Minibinder variants against a ParB-like nuclease

The target is a ParB-like nuclease from Pseudomonadota, or possibly one domain of it. Its site combines a largely hydrophobic helical surface with neighbouring loops and a short stretch of strand.

Target sequence: MSTPPLISSQRYLNRDVIAKKVAKFKVFVVRTIDLEMRGKLYRIILDGHHNLAAARLIGAEPTWKGPPPKLERLMKGMTTERFAAFMINNLTDSDWYFHDTGQVVEELLAPQL

Starting binder, 85 residues: SKLTLEQLIQQAADLLDLWKDYIGIPAEVANVLKSLVKKLKKGASAQTIINDIEEFKKNNKLSKASIKPLDIVIDLTKKYIKDHQ

A model of the two together, with the target as the first chain:
Amino acid sequence: MSTPPLISSQRYLNRDVIAKKVAKFKVFVVRTIDLEMRGKLYRIILDGHHNLAAARLIGAEPTWKGPPPKLERLMKGMTTERFAAFMINNLTDSDWYFHDTGQVVEELLAPQL
Amino acid sequence: SKLTLEQLIQQAADLLDLWKDYIGIPAEVANVLKSLVKKLKKGASAQTIINDIEEFKKNNKLSKASIKPLDIVIDLTKKYIKDHQ
């Protein structure tokens, strides 16, 4: 079974932050969640965008983790459908982008009400 | 099963408050939504929520980051009104 496409709310990353992480760290934690949105499964980067870039730059495998505990607690108070709607809306002020190409995920642009 | 408008806006406010720790959304946006929940608990109408958000946007210099979640709440509230005509 193929890995869901990796998507990000951060289209551009800071090269200096990446370089600093490469110089300082051996472990690069990336937090994701797999979520079905509008009939397709996506892997959403929740945190660790620069850690992922740093790990890939040096050929290291990131340490993949799930959502942080605070987000898990919030999710318990809502349905998966409602959480998916909030994620589609991307309340973080950004569109969703395919991580590997930087192209916008067009099917997630329209709000989910 | 079916959320009230109060519950929906509270969930949006809680998510924004949590997410700001990861991505830097201004706390004032989450706080505005929380104040609207308080108004709903005191019997404010759904139209009052729309009007209050529009007034907040008019009276403040808001970044795109602050405007988008407010516009989403407006759209959710308009859908609520339509669904309860």

At the start, the binder's first helix lies against target Leu71, Leu74, Phe86 and Met87, while its fourth helix meets target Asn89 to Ser94 and Leu113. All structures and outcomes here are computational predictions, judged at the interface rather than measured. Every mutation is in the binder, and each variant is compared with the best design so far, called the reference.

1. Ile23→Met seems to leave predicted affinity intact. Both side chains rest on target Thr92 from the end of the first helix, so the longer, more flexible methionine finds no new partner. The starting design remains the reference.

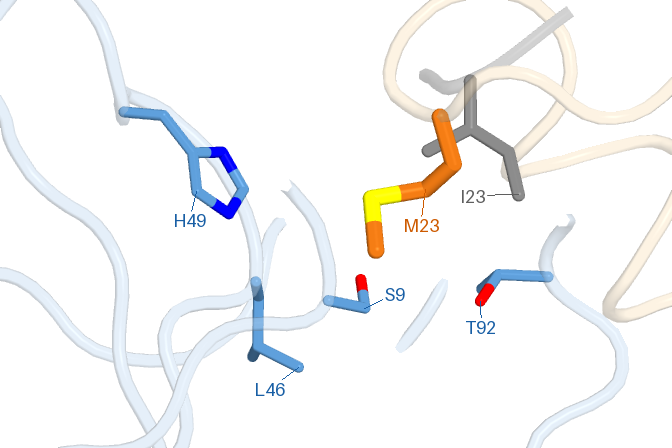
Ile23→Met beside target Leu46 and Thr92, with the old side chain gray, the new one orange and target residues blue. Each close-up shows one of several predicted models, with close polar atoms joined by dashes; the text counts only contacts that most of the models share.

2. Carrying Leu15→Phe, the binder is expected to attach about as firmly as before. This first-helix position keeps target Leu74 and Phe86 and adds Met87 and Leu91. The ring appears to fit, but its extra contacts bring no clear benefit, and leucine stays.

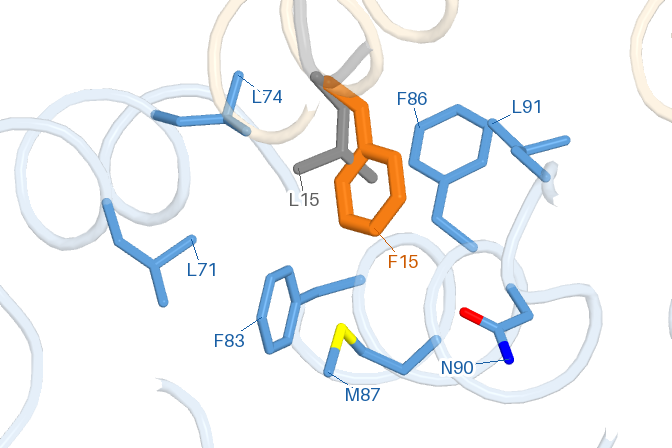
Leu15→Phe among target Leu74, Phe86, Met87 and Leu91.

3. According to the structural model, Leu3→Phe/Lys68→Asp decreases binding. In the reference, Leu3 touches target Arg82 from the opening loop, while Lys68 in the fourth helix hydrogen-bonds to the backbone of target Asn90 and Ser94 and lies against Asp93. Aspartate would probably lose those bonds and bring like charges together. The variant cannot be placed reliably, however, and either mutation could be responsible.

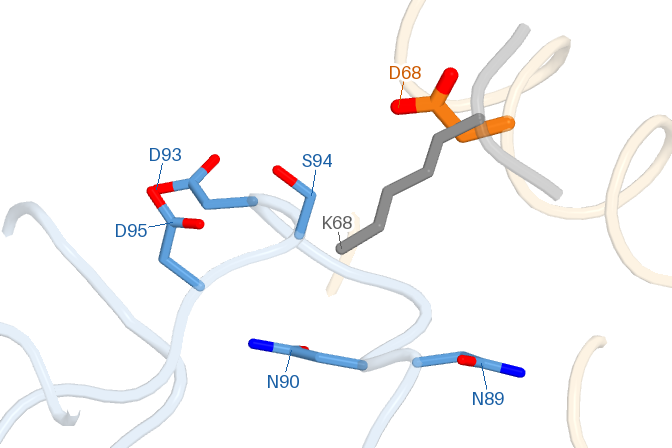
Lys68→Asp near target Asn90, Asp93 and Ser94.

4. The Ile23→Met/Ile25→Thr variant, modelled with the target, is seemingly a stronger binder. Met23 now reaches target Trp96 as well as Thr92, and Thr25, in the following loop, keeps its contact with target Thr92. Since methionine alone made no difference, the gain presumably comes from the smaller, more polar threonine or from the pairing. This variant becomes the reference.

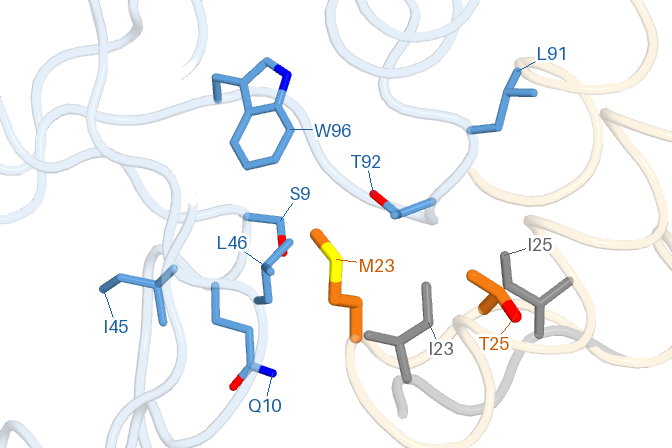
Ile23→Met/Ile25→Thr with target Thr92 and Trp96.

5. Leu16→Ile/Leu76→Arg seems to diminish predicted affinity sharply. Leu16 in the first helix normally meets target Leu91, and Leu76 in the fourth meets target Leu113. Branching near the backbone at one position and a charge at the other could each disturb this hydrophobic packing, but no dependable complex is available to tell.

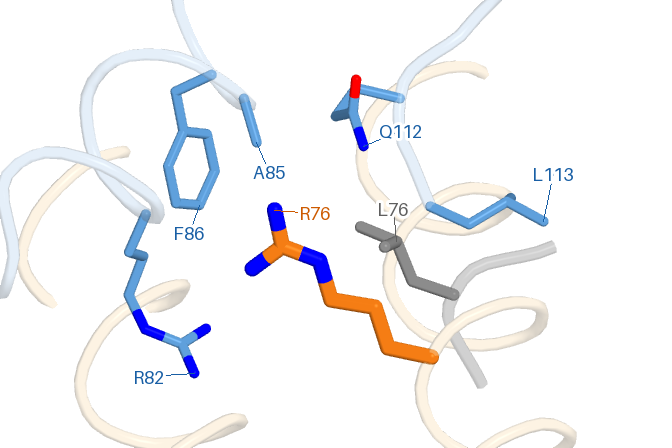
Leu76→Arg near target Arg82, Phe86 and Leu113.

6. With Gln11→Asn/Lys68→Asp, the binder is predicted to attach far less firmly. Gln11, in the first helix, hydrogen-bonds to the backbone of target Gly77 and touches Met78 and Phe86. In this reference, Lys68 bonds to the target backbone at Asn89, Asn90 and Ser94 and forms a salt bridge with Asp95. Shortening both side chains and reversing one charge may break these links, though the variant's placement is uncertain.

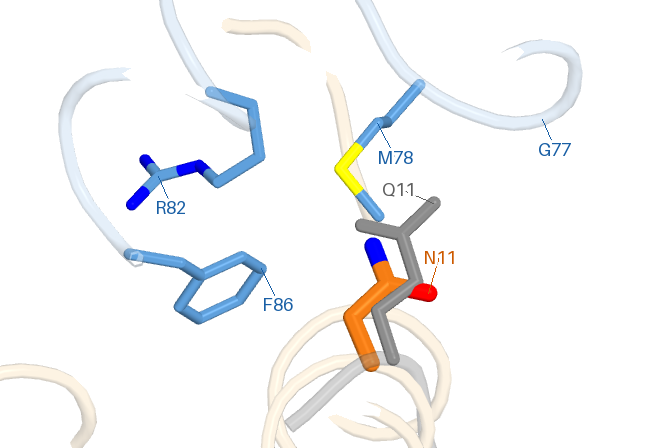
Gln11→Asn, laid onto the reference pose, near target Gly77, Met78 and Phe86.

7. In the model, Ile72→Trp leaves binding essentially unaffected. The fourth-helix tryptophan retains target Asn89 and Leu91, adds Phe86 and hydrogen-bonds to the backbone of target Gln112. There appears to be room for a large ring but no need for one, so isoleucine stays.

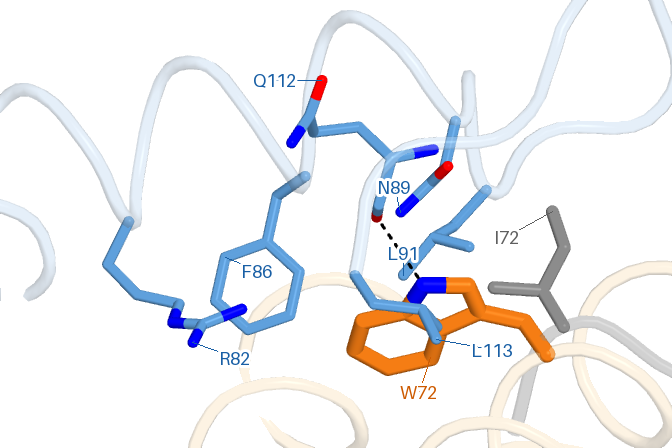
Ile72→Trp among target Phe86, Asn89, Leu91 and Gln112.

8. The modelled Met23→Tyr variant is seemingly no different as a binder. Tyrosine keeps target Thr92, trades Trp96 for Ser9, Gln10 and His49, and bonds to the backbone of target Ile45. Binder Asp21 also gains a salt bridge with target Lys70. These gains may only offset the lost packing, and the reference is unchanged.

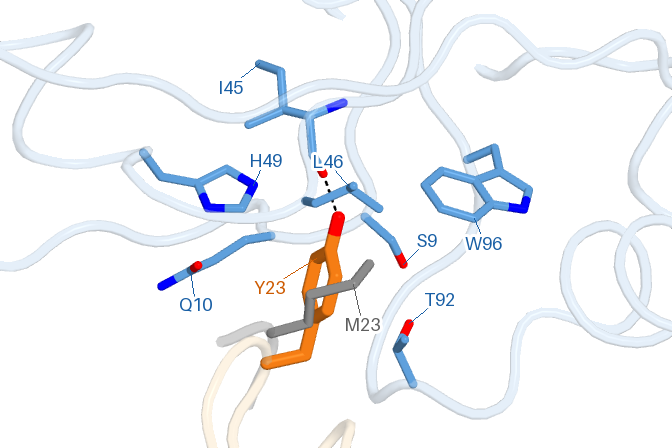
Met23→Tyr with target Ser9, Gln10, Ile45, His49 and Thr92.

9. Ala65→Arg appears to leave computed affinity where it was. A simple contact between the fourth helix and target Asp93 becomes a salt bridge. Such pairs often gain little because both charges must give up water, which may apply here. Alanine is retained.

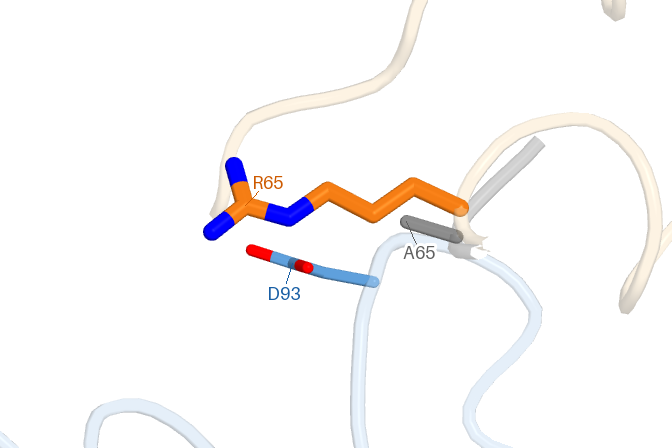
Ala65→Arg beside target Asp93.

10. Carrying Leu8→Met/Lys79→Glu, the binder is expected to hold less firmly. Leu8 in the first helix sits against target Arg82 and Phe86, and Lys79 in the fourth against target Leu113. The variant has no trustworthy bound arrangement, so the contacts cannot show whether added flexibility or reversed charge is at fault.

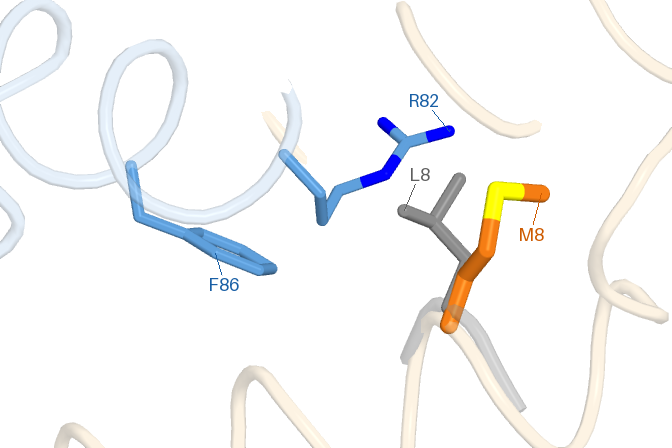
Leu8→Met beside target Arg82 and Phe86.

11. According to the structural model, Trp19→Leu greatly increases binding. The first-helix tryptophan spans target Leu46, Leu71, Met87 and Thr92, whereas leucine touches only Met87, and the binder shifts. Binder Leu15 gains target Phe83, Leu16 moves from target Leu91 to Phe86, and Met23 gains target Asn90. Meanwhile, binder Gln11 leaves target Phe86 and Leu76 leaves target Leu113. The bulky ring may have been holding the helix away from a better seat. This variant becomes the reference.

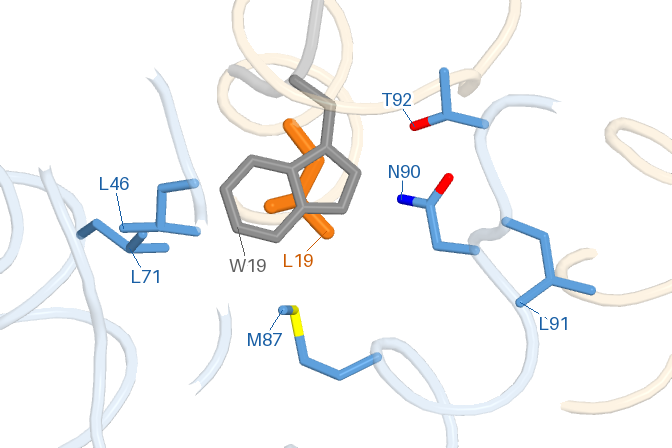
Trp19→Leu among target Leu46, Leu71, Met87 and Thr92.

12. The Leu18→Glu/Gly24→His variant is seemingly a weaker binder when modelled. Glu18 keeps the first helix's contacts with target Lys70, Leu71 and Leu74, but puts a charge against two leucines. Loop position 24 only grazes the target with either residue. Nearby packing also rearranges, with binder Leu16 exchanging target Phe86 for Leu91, and binder Leu19 exchanging target Met87 for Leu71. Partial burial of the charge is a plausible cost, although losing glycine's flexibility could also matter.

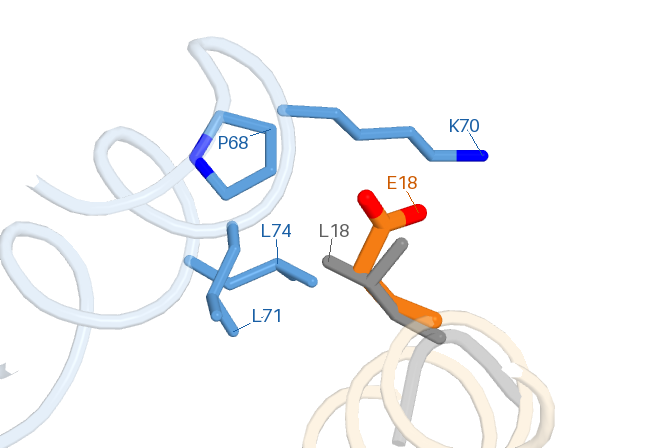
Leu18→Glu beside target Lys70, Leu71 and Leu74.

13. Gln11→Tyr/Val73→Phe seems to diminish predicted affinity greatly. The binder adopts a different pose, in which Tyr11 lies on target Arg82 and Phe86 without glutamine's bond to target Gly77. In the fourth helix, Val73 touches target Phe86, but its replacement finds no stable partner. One or both rings may be too bulky for the reference arrangement.

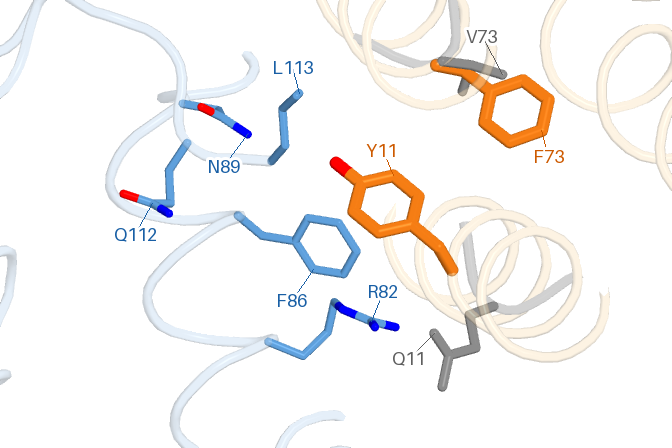
Gln11→Tyr/Val73→Phe near target Arg82 and Phe86, with the old binder laid onto the new pose.

14. With Pro69→Asp, the binder is predicted to attach more firmly. This fourth-helix position stays against target Phe86 and now hydrogen-bonds to target Asn89 and Asn90, which proline's side chain cannot do. Binder Tyr22 gains target Leu46, while Thr25 loses a backbone bond to target Asn90 and Val73 leaves target Phe86. The new bonds probably outweigh those losses, and this variant becomes the reference.

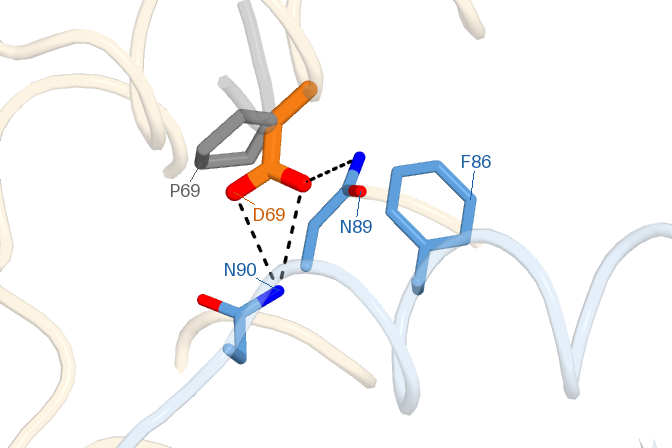
Pro69→Asp with target Phe86, Asn89 and Asn90.

15. In the model, Asn59→Lys/Ile72→Leu leaves binding about the same. Position 59, in the third helix, has no lasting target contact either way. Leu72 covers target Ala85 and Phe86 as isoleucine does, consistent with a conservative swap, and binder Val73 regains target Phe86. Neither mutation is carried forward.

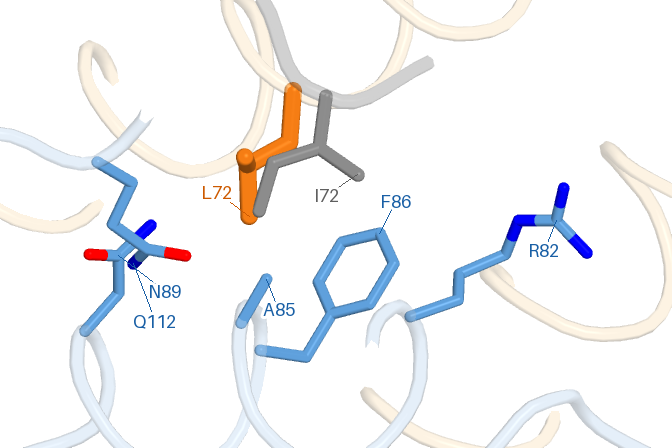
Ile72→Leu beside target Ala85 and Phe86.

16. The Leu15→Lys variant, modelled with the target, is seemingly a much weaker binder. Leu15 nestles among target Leu74, Met78, Phe83 and Phe86. No reliable placement emerges for the variant, but burying a charge in this hydrophobic cluster would likely be costly. That fits the earlier tolerance of nonpolar phenylalanine here.

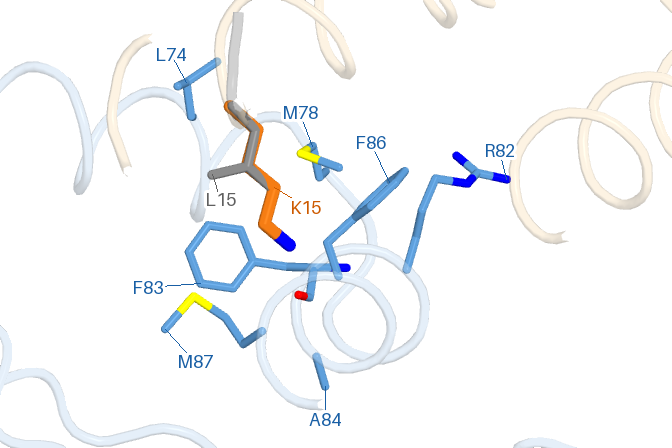
Leu15→Lys, laid onto the reference pose, among target Leu74, Met78, Phe83 and Phe86.

17. Ile72→Met/Leu76→Glu appears to lower computed affinity. Met72 keeps target Ala85 and Phe86, and Glu76 adds a salt bridge to leucine's former contact with target Arg82. Binder Leu8 and Gln11 also gain hydrogen bonds to that arginine, while Gln11 loses target Met78. The polar gains may not repay poorer hydrophobic packing, but the contacts do not settle the cause.

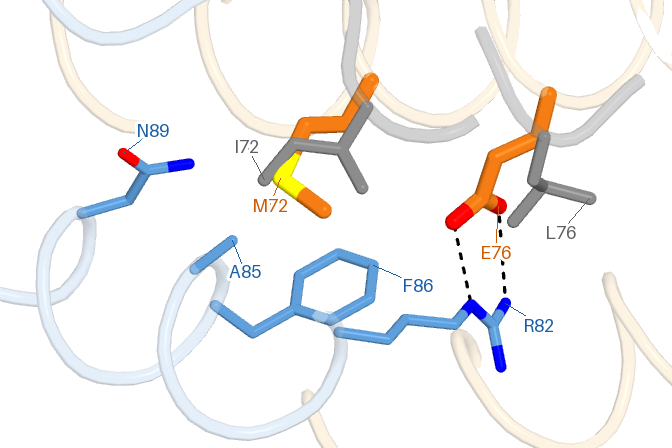
Ile72→Met/Leu76→Glu with target Arg82, Ala85 and Phe86.

18. Carrying Met23→Asn, the binder is expected to attach less firmly. Methionine touches target Trp96 and makes a backbone hydrogen bond with Thr92. Asparagine gives up both, though it still touches target Thr92, and bonds instead to target Asn90, which loses its bond to binder Asp69. The short amide seems to sacrifice packing while competing for a partner already in use.

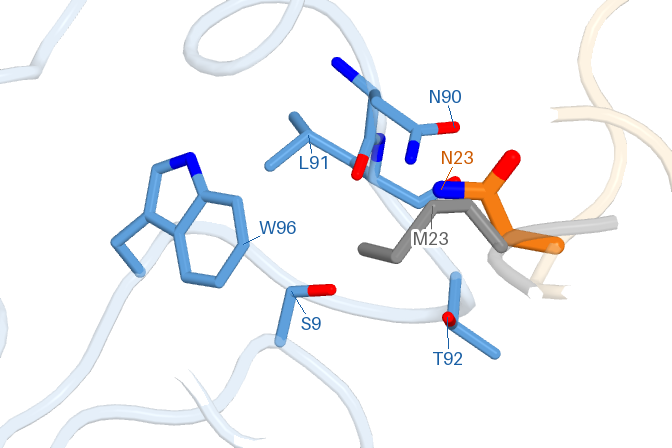
Met23→Asn near target Asn90, Thr92 and Trp96.

The best design overall is variant 14, which carries Trp19→Leu/Ile23→Met/Ile25→Thr/Pro69→Asp. It is predicted to bind far better than the start, and its interface is modelled with confidence.

Final sequence: SKLTLEQLIQQAADLLDLLKDYMGTPAEVANVLKSLVKKLKKGASAQTIINDIEEFKKNNKLSKASIKDLDIVIDLTKKYIKDHQ

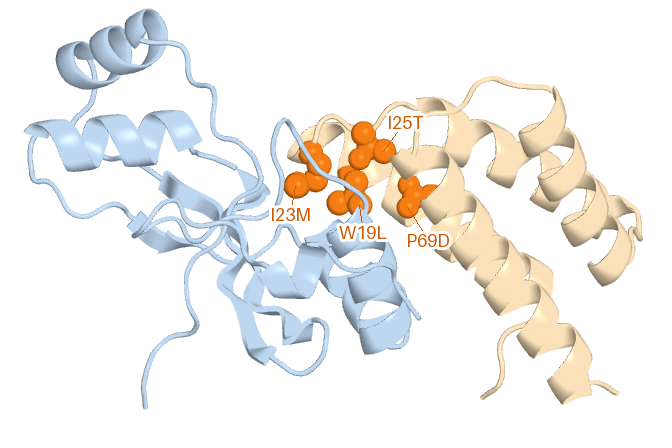
The final complex, with the target pale blue, the binder pale orange and side chains that differ from the start as orange spheres.

The predictions favor a hydrophobic first-helix face, with binder Ala12, Leu15, Leu16 and Leu18 covering the target surface around Leu71, Leu74, Phe83 and Phe86. Binder position 19 does much better with leucine than tryptophan. Position 23 suits a sizeable, mostly nonpolar side chain such as methionine, paired with threonine at 25. At the edges, binder Gln11 bonds to the backbone of target Gly77, and Tyr22 rests on target Leu46, Asp47 and Pro68.

On the fourth helix, the models favor aspartate at 69 to bond with target Asn89 and Asn90, a hydrophobic residue at 72, and retaining leucine at 76. They argue against lysine at 15 and asparagine at 23. Charges at 18 and 76, aspartate at 68 and replacements of Gln11 also fare poorly, though only tested alongside other mutations. Extra contacts alone often bring no predicted gain, and this target appears to prefer well-seated hydrophobic side chains bordered by well-placed hydrogen bonds.